The target is an antitoxin from Actinomycetes, or possibly one domain of it.

Target sequence: MAVELGDAQRRLGELIERVNRDHTEIEIVSGSASAVLMSKAEYDALVETSYLLSSPANARRLMSALQSVRETATRRNDPSRAP

Starting minibinder sequence: SKEEAVIRLADKARPILQRLIEEAQKNPGNLKVLRAIVALTKAVLAVAKELLNGGGGKPSEETKKLVENFKKLRGDDEEAKELAEEMLEILEKN

In silico complex, binder last:
Amino acid sequence: MAVELGDAQRRLGELIERVNRDHTEIEIVSGSASAVLMSKAEYDALVETSYLLSSPANARRLMSALQSVRETATRRNDPSRAP
Amino acid sequence: SKEEAVIRLADKARPILQRLIEEAQKNPGNLKVLRAIVALTKAVLAVAKELLNGGGGKPSEETKKLVENFKKLRGDDEEAKELAEEMLEILEKN
Repeated sequence: MAVELGDAQRRLGELIERVNRDHTEIEIVSGSASAVLMSKAEYDALVETSYLLSSPANARRLMSALQSVRETATRRNDPSRAP
Repeated sequence: SKEEAVIRLADKARPILQRLIEEAQKNPGNLKVLRAIVALTKAVLAVAKELLNGGGGKPSEETKKLVENFKKLRGDDEEAKELAEEMLEILEKN
């Protein structure tokens, strides 16, 4: 979603609430330049993800989150192992 | 079943996430790819949590927003788009 600078200035508080609520980003356009507004939580997640991808071992840890939920669902789908 | 849906989502998400990680490693300054990795991971885990916790549970609006964000970030990637649409369909039916 793109917003012109003048609109962004008038609506900055609303735009901050929106990016935090919707987990999205907003492009603020000023002539030929632009900037991206995002929540701090999203920015922190990006920084953390960048560190994880700095090595193959850390990249595998990111994949393990998907494997963990798959294993949980598999165990629950197998009645012989469920209490 | 909800467990079978989680298994299918994880299986479909795995190759997409692997490809995104490879893209990010080839071009570490590409924030859009990094954002897609975060969005995919959060969305799949949130949908899985909804399904596995979910006896009388309702899809949360927050989870739908996570899936929609991922879809927007990778809308040109047909496999990613199809996964996002499947997750939205699951959330709407529950």

The structures and outcomes described here were computed, not measured, and remain plausible but unverified predictions.

## Round 1: Leu45 to Val

Leu45, on the binder's second helix, lay against target Ala65 and Val69. For its change to Val, the model expected binding to rise, and this design became the template, the base for further changes. Val45 kept both partners, while binder Val38 lost target Thr49. The shorter side chain may have fitted this hydrophobic spot more comfortably, though the contacts alone did not explain the gain.

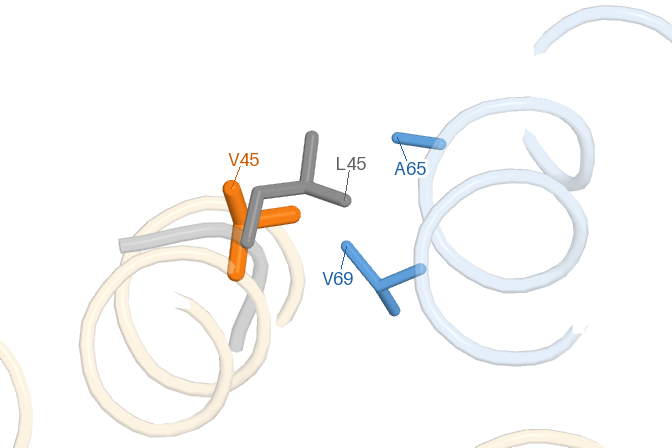
Leu45 to Val beside target Ala65 and Val69, with the old side chain gray, the new one orange and target residues blue. The close-ups each come from a single predicted structure, whose polar contacts are dashed; only those that persist from model to model count as bonds in the text.

## Round 2: Ile7 to Tyr, Leu17 to Glu

On the binder's first helix, Ile7 touched target Arg70, Ala73 and Thr74, and Leu17 touched target Met63 and Leu66. With Tyr and Glu in their places, predicted affinity was severely compromised, and the template stayed. The model could no longer place the binder reliably. Burying a carboxylate against Met and Leu is costly, and the Tyr ring may also have been too bulky.

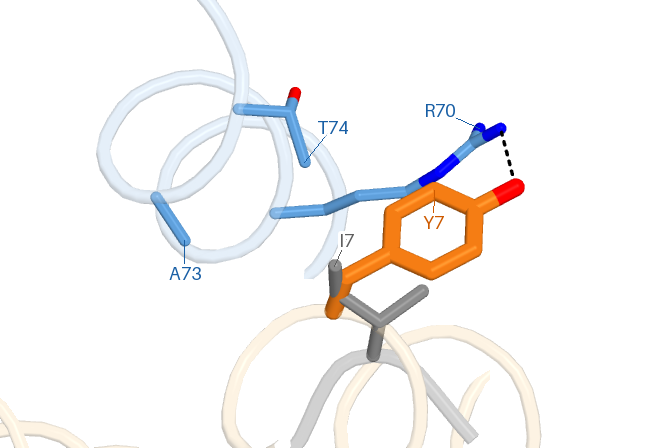
Ile7 to Tyr, with target Arg70, Ala73 and Thr74.

## Round 3: Arg14 to Tyr, Leu52 to Trp

Binder Arg14 rested on target Met63, while binder Leu52 met target Thr72, Ala73 and Arg76, with a backbone hydrogen bond to that arginine. Changing them to Tyr and Trp worsened modelled binding, so neither was kept. Tyr14 added a hydrogen bond to target Gln67 and Trp52 reached target Val69, but the backbone bond disappeared and binder Ile7 left target Thr74. The large rings may have nudged the helices out of position.

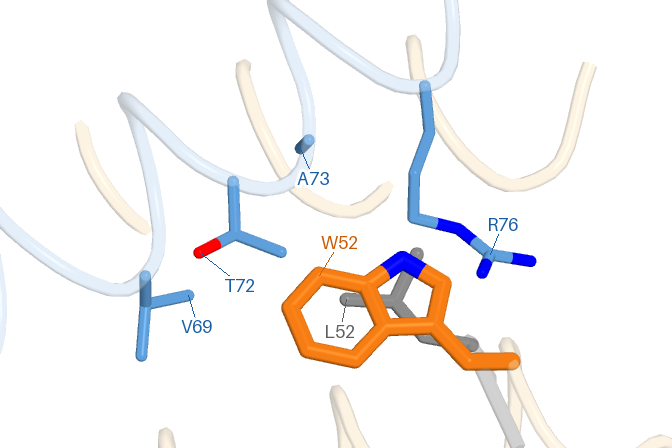
Leu52 to Trp, with target Val69, Thr72, Ala73 and Arg76.

## Round 4: Leu17 to Ala, Leu66 to Val

Binder Leu17 covered target Met63 and Leu66, and the binder's own Leu66, on its third helix, touched target His23. Shortening them to Ala and Val brought a steep decline in predicted binding, and both were discarded. The docking became uncertain. As in round 2, Leu17 had gone, suggesting that the target needed a sizeable hydrophobic group there, although neither round changed it alone.

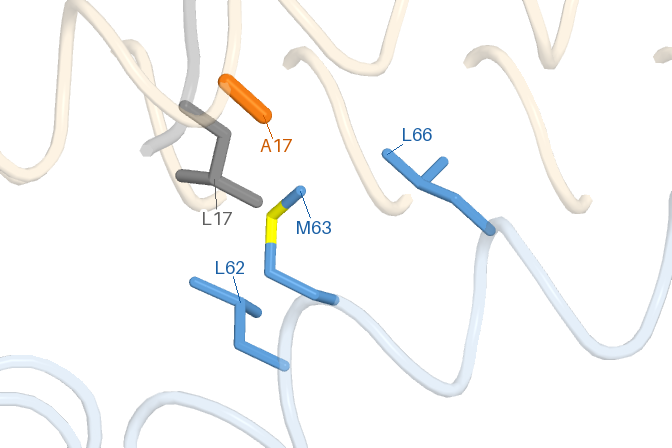
Leu17 to Ala, with target Leu62, Met63 and Leu66.

## Round 5: Ala48 to Pro, Leu66 to Arg

Binder Ala48 touched target Val69, and binder Leu66 touched target His23. For their changes to Pro and Arg, the model expected binding to hold about level, and the template stood. Both kept their partners. Binder Val38 gained target Leu46, while binder Ile7, Leu17 and Val45 lost some packing. Arginine's long aliphatic stem could plausibly stand in for Leu, but the tolerance of a mid-helix proline went unexplained.

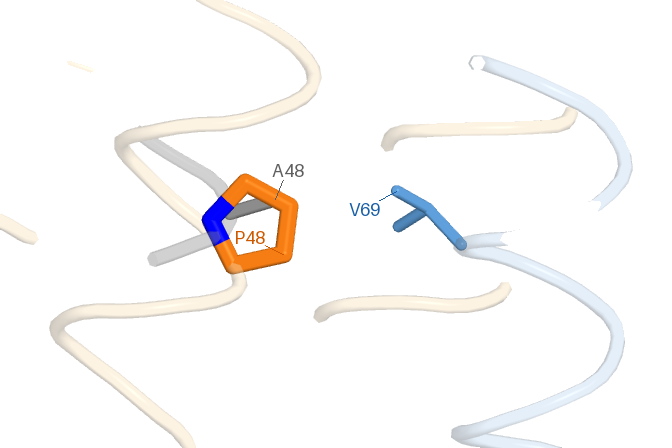
Ala48 to Pro, with target Val69.

## Round 6: Ile21 to Gln

Ile21, on the binder's first helix, sat among target Leu53, Leu62 and Met63. With Gln there, expected affinity was badly compromised, and Ile was retained. No trustworthy binding arrangement emerged. This change came alone, so the loss belonged to it; most likely the amide gave up water without finding hydrogen-bond partners in that greasy cluster.

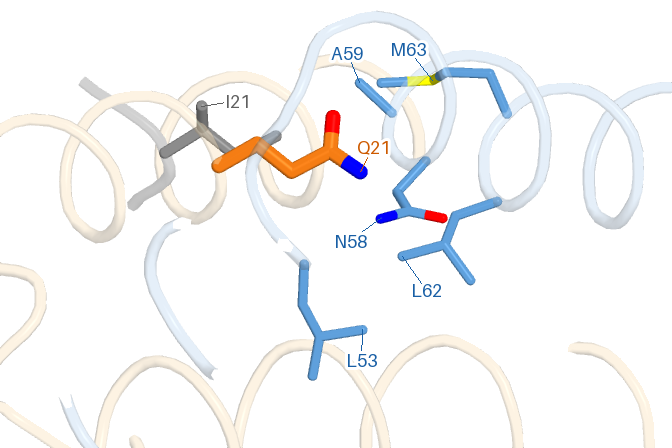
Ile21 to Gln, with target Leu53, Asn58, Ala59, Leu62 and Met63.

## Round 7: Ala13 to Gly, Arg35 to Lys

Binder Ala13 lay against target Leu66, and binder Arg35 formed a salt bridge with target Glu25 while touching target Leu46. Changing them to Gly and Lys improved modelled binding, giving a new template. Gly13 only grazed its former partner, Lys35 kept both interactions and also leaned against Glu25, and binder Ala24 met target Leu53. Removing a methyl may have let the first helix settle differently, or Lys may have fitted better.

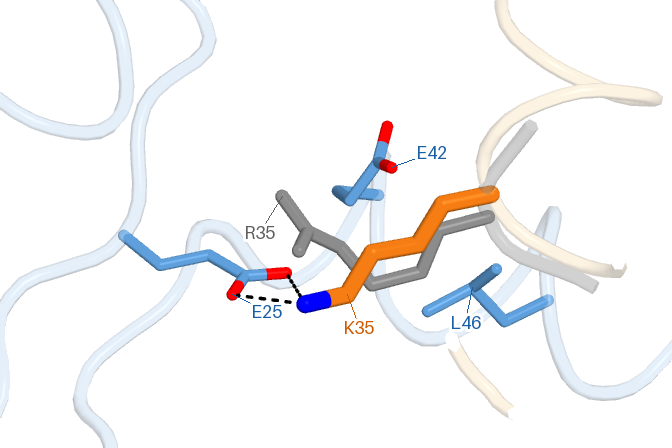
Arg35 to Lys, with target Glu25, Glu42 and Leu46.

## Round 8: Glu4 to Leu, Lys42 to Trp

Binder Glu4 only brushed target Asn77, and binder Lys42 by now had little contact with target Glu42. Introducing Leu and Trp gave an improvement in predicted binding, and both were carried forward. Leu4 rested on Asn77, and Trp42 spread across target His23, Ala41, Glu42 and Ala45, though binder Lys35 stopped leaning on target Glu25. Both probably buried underused surface, with the small alanines leaving room for an indole.

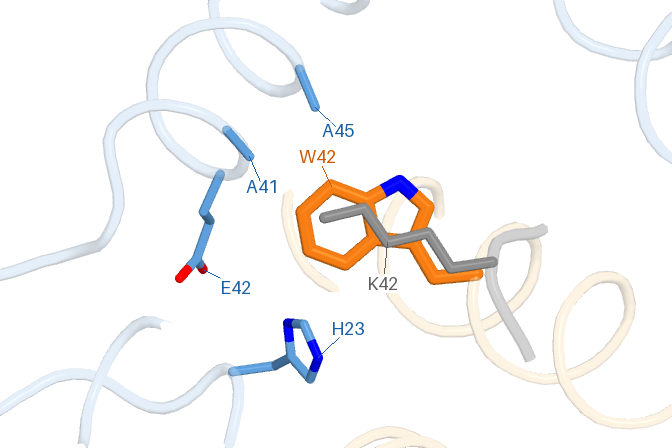
Lys42 to Trp, with target His23, Ala41, Glu42 and Ala45.

## Round 9: Arg14 to Ile, Leu34 to Thr

Binder Arg14 touched target Met63, and Leu34, on the binder's second helix, touched target Ser50 and Leu53. For the changes to Ile and Thr, the model expected binding to fall sharply, leaving the template as it was. Ile14 added target Leu66 and Gln67, while Thr34 exchanged the old partners for target Leu46 and Thr49. Neighbouring binder residues also gained contacts, so the drop was hard to explain; smaller, polar Thr may have covered this surface less well.

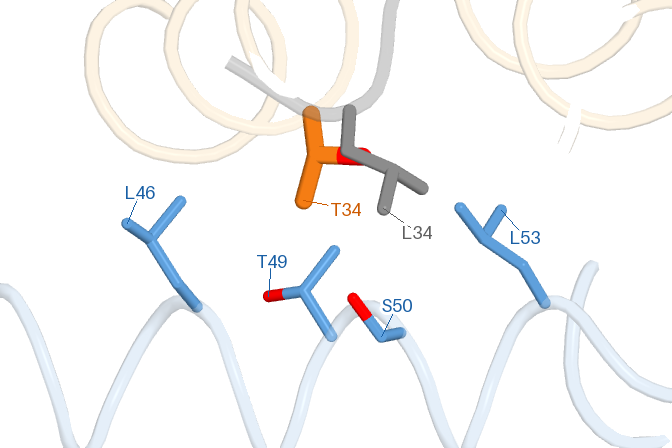
Leu34 to Thr, with target Leu46, Thr49, Ser50 and Leu53.

## Round 10: Ala24 to Gly, Thr41 to Ile

Binder Ala24 lay on target Leu53, and binder Thr41 skimmed target Ala65. With Gly and Ile substituted, predicted affinity improved, and this became the template. Neither new residue made much contact itself. However, binder Ile37 gained target Leu53 and Leu62, and binder Leu34 gained target Thr49, while binder Val45 lost target Ala65. The benefit was probably indirect, through better seating of the second helix.

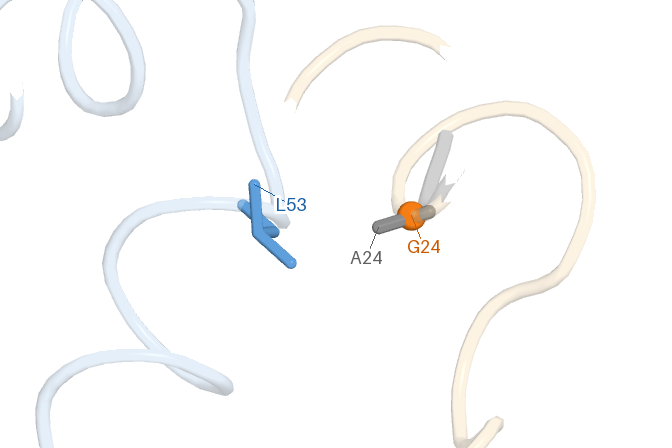
Ala24 to Gly, with target Leu53.

## Round 11: Ala10 to Trp, Trp42 to Lys

Binder Ala10 sat against target Arg70, and binder Trp42 covered target Ala41, Glu42 and Ala45. Changing them to Trp and Lys greatly worsened modelled binding, and neither was adopted. Trp10 reached target Leu66 and Gln67 as well, but binder Val6 lost target Val69. Lys42 offered only a salt bridge to Glu42. That exposed ion pair probably could not replace the ring's packing, and Trp10 may have wedged the helices apart.

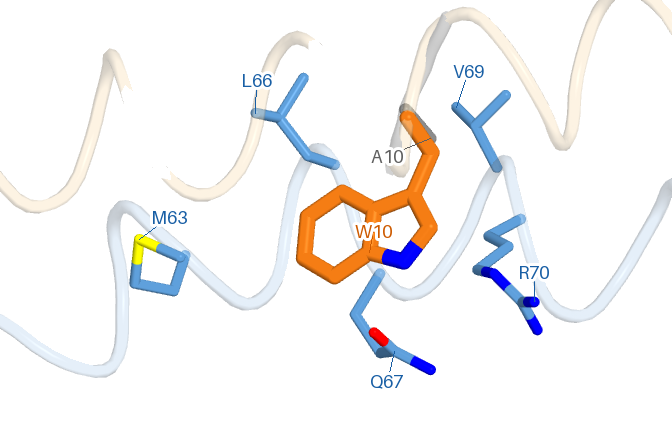
Ala10 to Trp, with target Met63, Leu66, Gln67, Val69 and Arg70.

## Round 12: Ala10 to Leu, Leu52 to Arg

Binder Ala10 faced target Arg70, and binder Leu52 held target Thr72, Ala73 and Arg76. Introducing Leu and Arg produced a decline in expected binding, so the template remained. Leu10 added target Leu66 and Val69, but binder Glu3, Val6 and Ile7 all lost packing, again suggesting that bulk at position 10 lifted the helix. Arg52 hydrogen-bonded to the backbone of Val69 but lost Arg76, including the backbone bond that Trp52 had also forfeited.

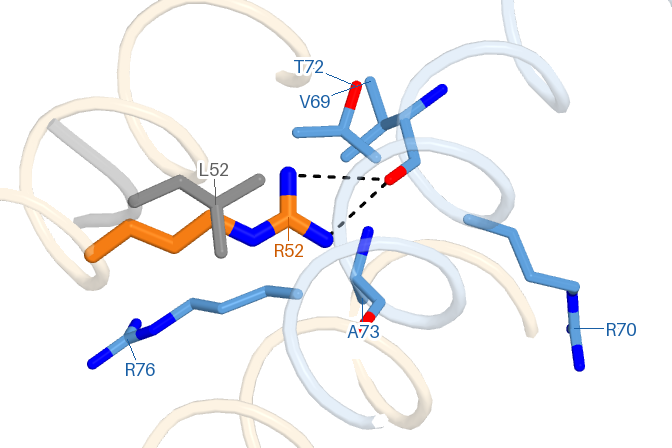
Leu52 to Arg, with target Val69, Arg70, Thr72, Ala73 and Arg76.

## Round 13: Gly13 to Lys, Lys35 to Leu

Binder Gly13 just reached target Leu66, and binder Lys35 paired with target Glu25 beside target Leu46. For the changes to Lys and Leu, the model expected binding to fall steeply, and both were dropped. The binder's placement became unreliable. Leu could not form the salt bridge, and Lys13 would have brought bulk and charge to a hydrophobic surface; either could have been responsible.

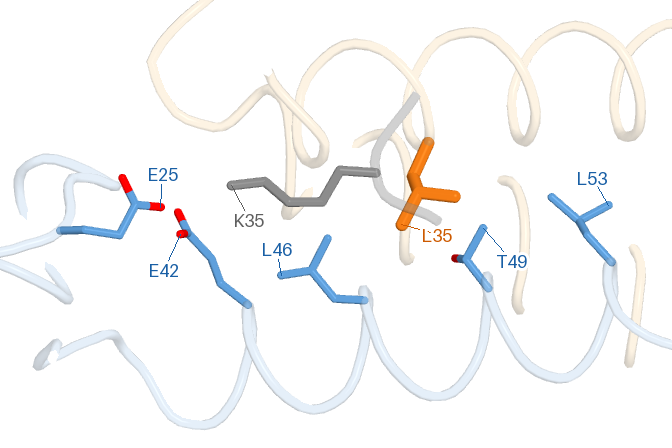
Lys35 to Leu, with target Glu25, Glu42, Leu46, Thr49 and Leu53.

## Round 14: Val38 to Glu, Ile41 to Val

Binder Val38 nestled against target Ala45 and Leu46, and binder Ile41 lightly touched target Leu62 and Ala65. With Glu and Val there, predicted affinity was heavily compromised, and the template was kept. Glu38 hydrogen-bonded to target Thr49 and the Leu46 backbone, and Val41 met target Leu66. Yet binder Lys35 lost Leu46 and binder Trp42 lost target Ala41. The new bonds probably did not repay the cost of burying a charge.

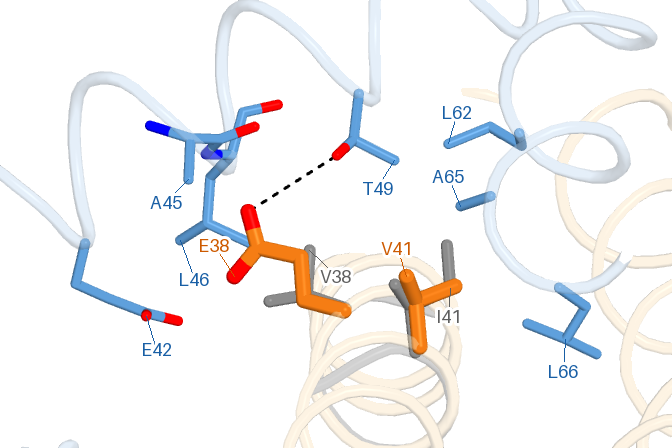
Val38 to Glu and Ile41 to Val, with target Glu42, Ala45, Leu46, Thr49, Leu62, Ala65 and Leu66.

## Round 15: Gln25 to Lys, Lys35 to Arg

Binder Gln25 hovered at the edge of target Leu53, Ser55, Pro56 and Ala59, while binder Lys35 engaged target Glu25 and Leu46. Changing them to Lys and Arg worsened modelled binding, so neither was retained. Lys25 stayed peripheral, and Arg35 kept both partners and added a salt bridge to target Glu42. These contacts did not account for the loss, though it agreed with round 7 in hinting that Lys suited position 35 better.

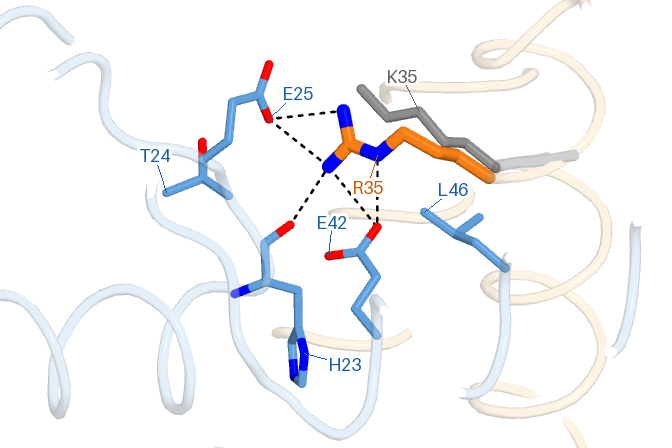
Lys35 to Arg, with target His23, Thr24, Glu25, Glu42 and Leu46.

## Round 16: Val6 to Phe, Arg14 to Glu

Binder Val6 touched target Val69 and Ala73, and binder Arg14 lay on target Met63, near the like charge of target Arg70. Introducing Phe and Glu brought a large decline in predicted binding, and the template stood. Glu14 formed a salt bridge with Arg70 and added target Leu66. However, Phe6 lost Val69, and binder Glu3 lost Ala73 and its salt bridge with target Arg76. The ring may have pried away the start of the helix, though every design replacing Arg14 had fared worse.

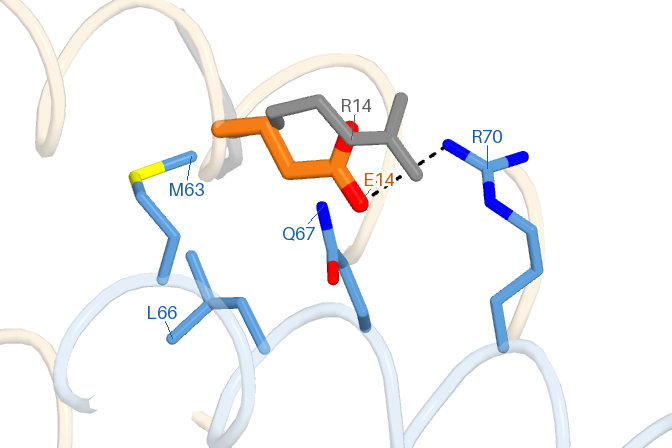
Arg14 to Glu, with target Met63, Leu66, Gln67 and Arg70.

## The best design and what the target wants

The best design came from round 10, with a confidently modelled interface and far better predicted binding than the start. It carried Glu4 to Leu, Ala13 to Gly, Ala24 to Gly, Arg35 to Lys, Thr41 to Ile, Lys42 to Trp and Leu45 to Val.

Final sequence: SKELAVIRLADKGRPILQRLIEEGQKNPGNLKVLKAIVALIWAVVAVAKELLNGGGGKPSEETKKLVENFKKLRGDDEEAKELAEEMLEILEKN

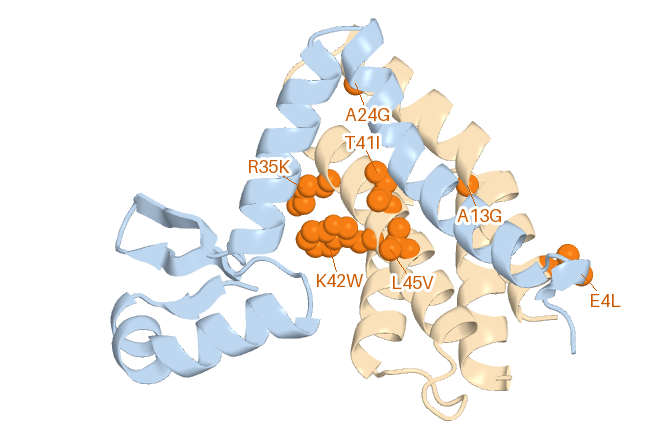
The final complex, with the target pale blue, the binder pale orange and side chains that differ from the start as orange spheres.

The predictions favored an aliphatic core, with binder Leu17, Ile21 and Ile37 covering the patch formed by target Leu53, Leu62, Met63 and Leu66. Binder Val6, Ile7, Val45, Ala48 and Leu52 continued it along target Val69 to Arg76, while binder Leu34, Val38 and Trp42 covered target Ala41 to Ser50. Ile21 had the clearest individual support, and Val was preferred to Leu at binder position 45; the other preferences were inferred from paired changes or contacts.

Around this core, the favored design paired binder Glu3 with target Arg76, binder Asp11 with target Arg70, binder Lys35 with target Glu25, and binder Lys65 with target Asp22. It also kept binder Arg14 on target Met63, and binder Glu62 hydrogen-bonded to target His23.

The predictions favored small residues at binder positions 10, 13 and 24, and argued against polar or charged ones at 17, 21 and 38 and rings at 6, 7, 10 and 52. An extra hydrogen bond or salt bridge was no guarantee of better modelled binding, especially when neighbouring residues lost their packing.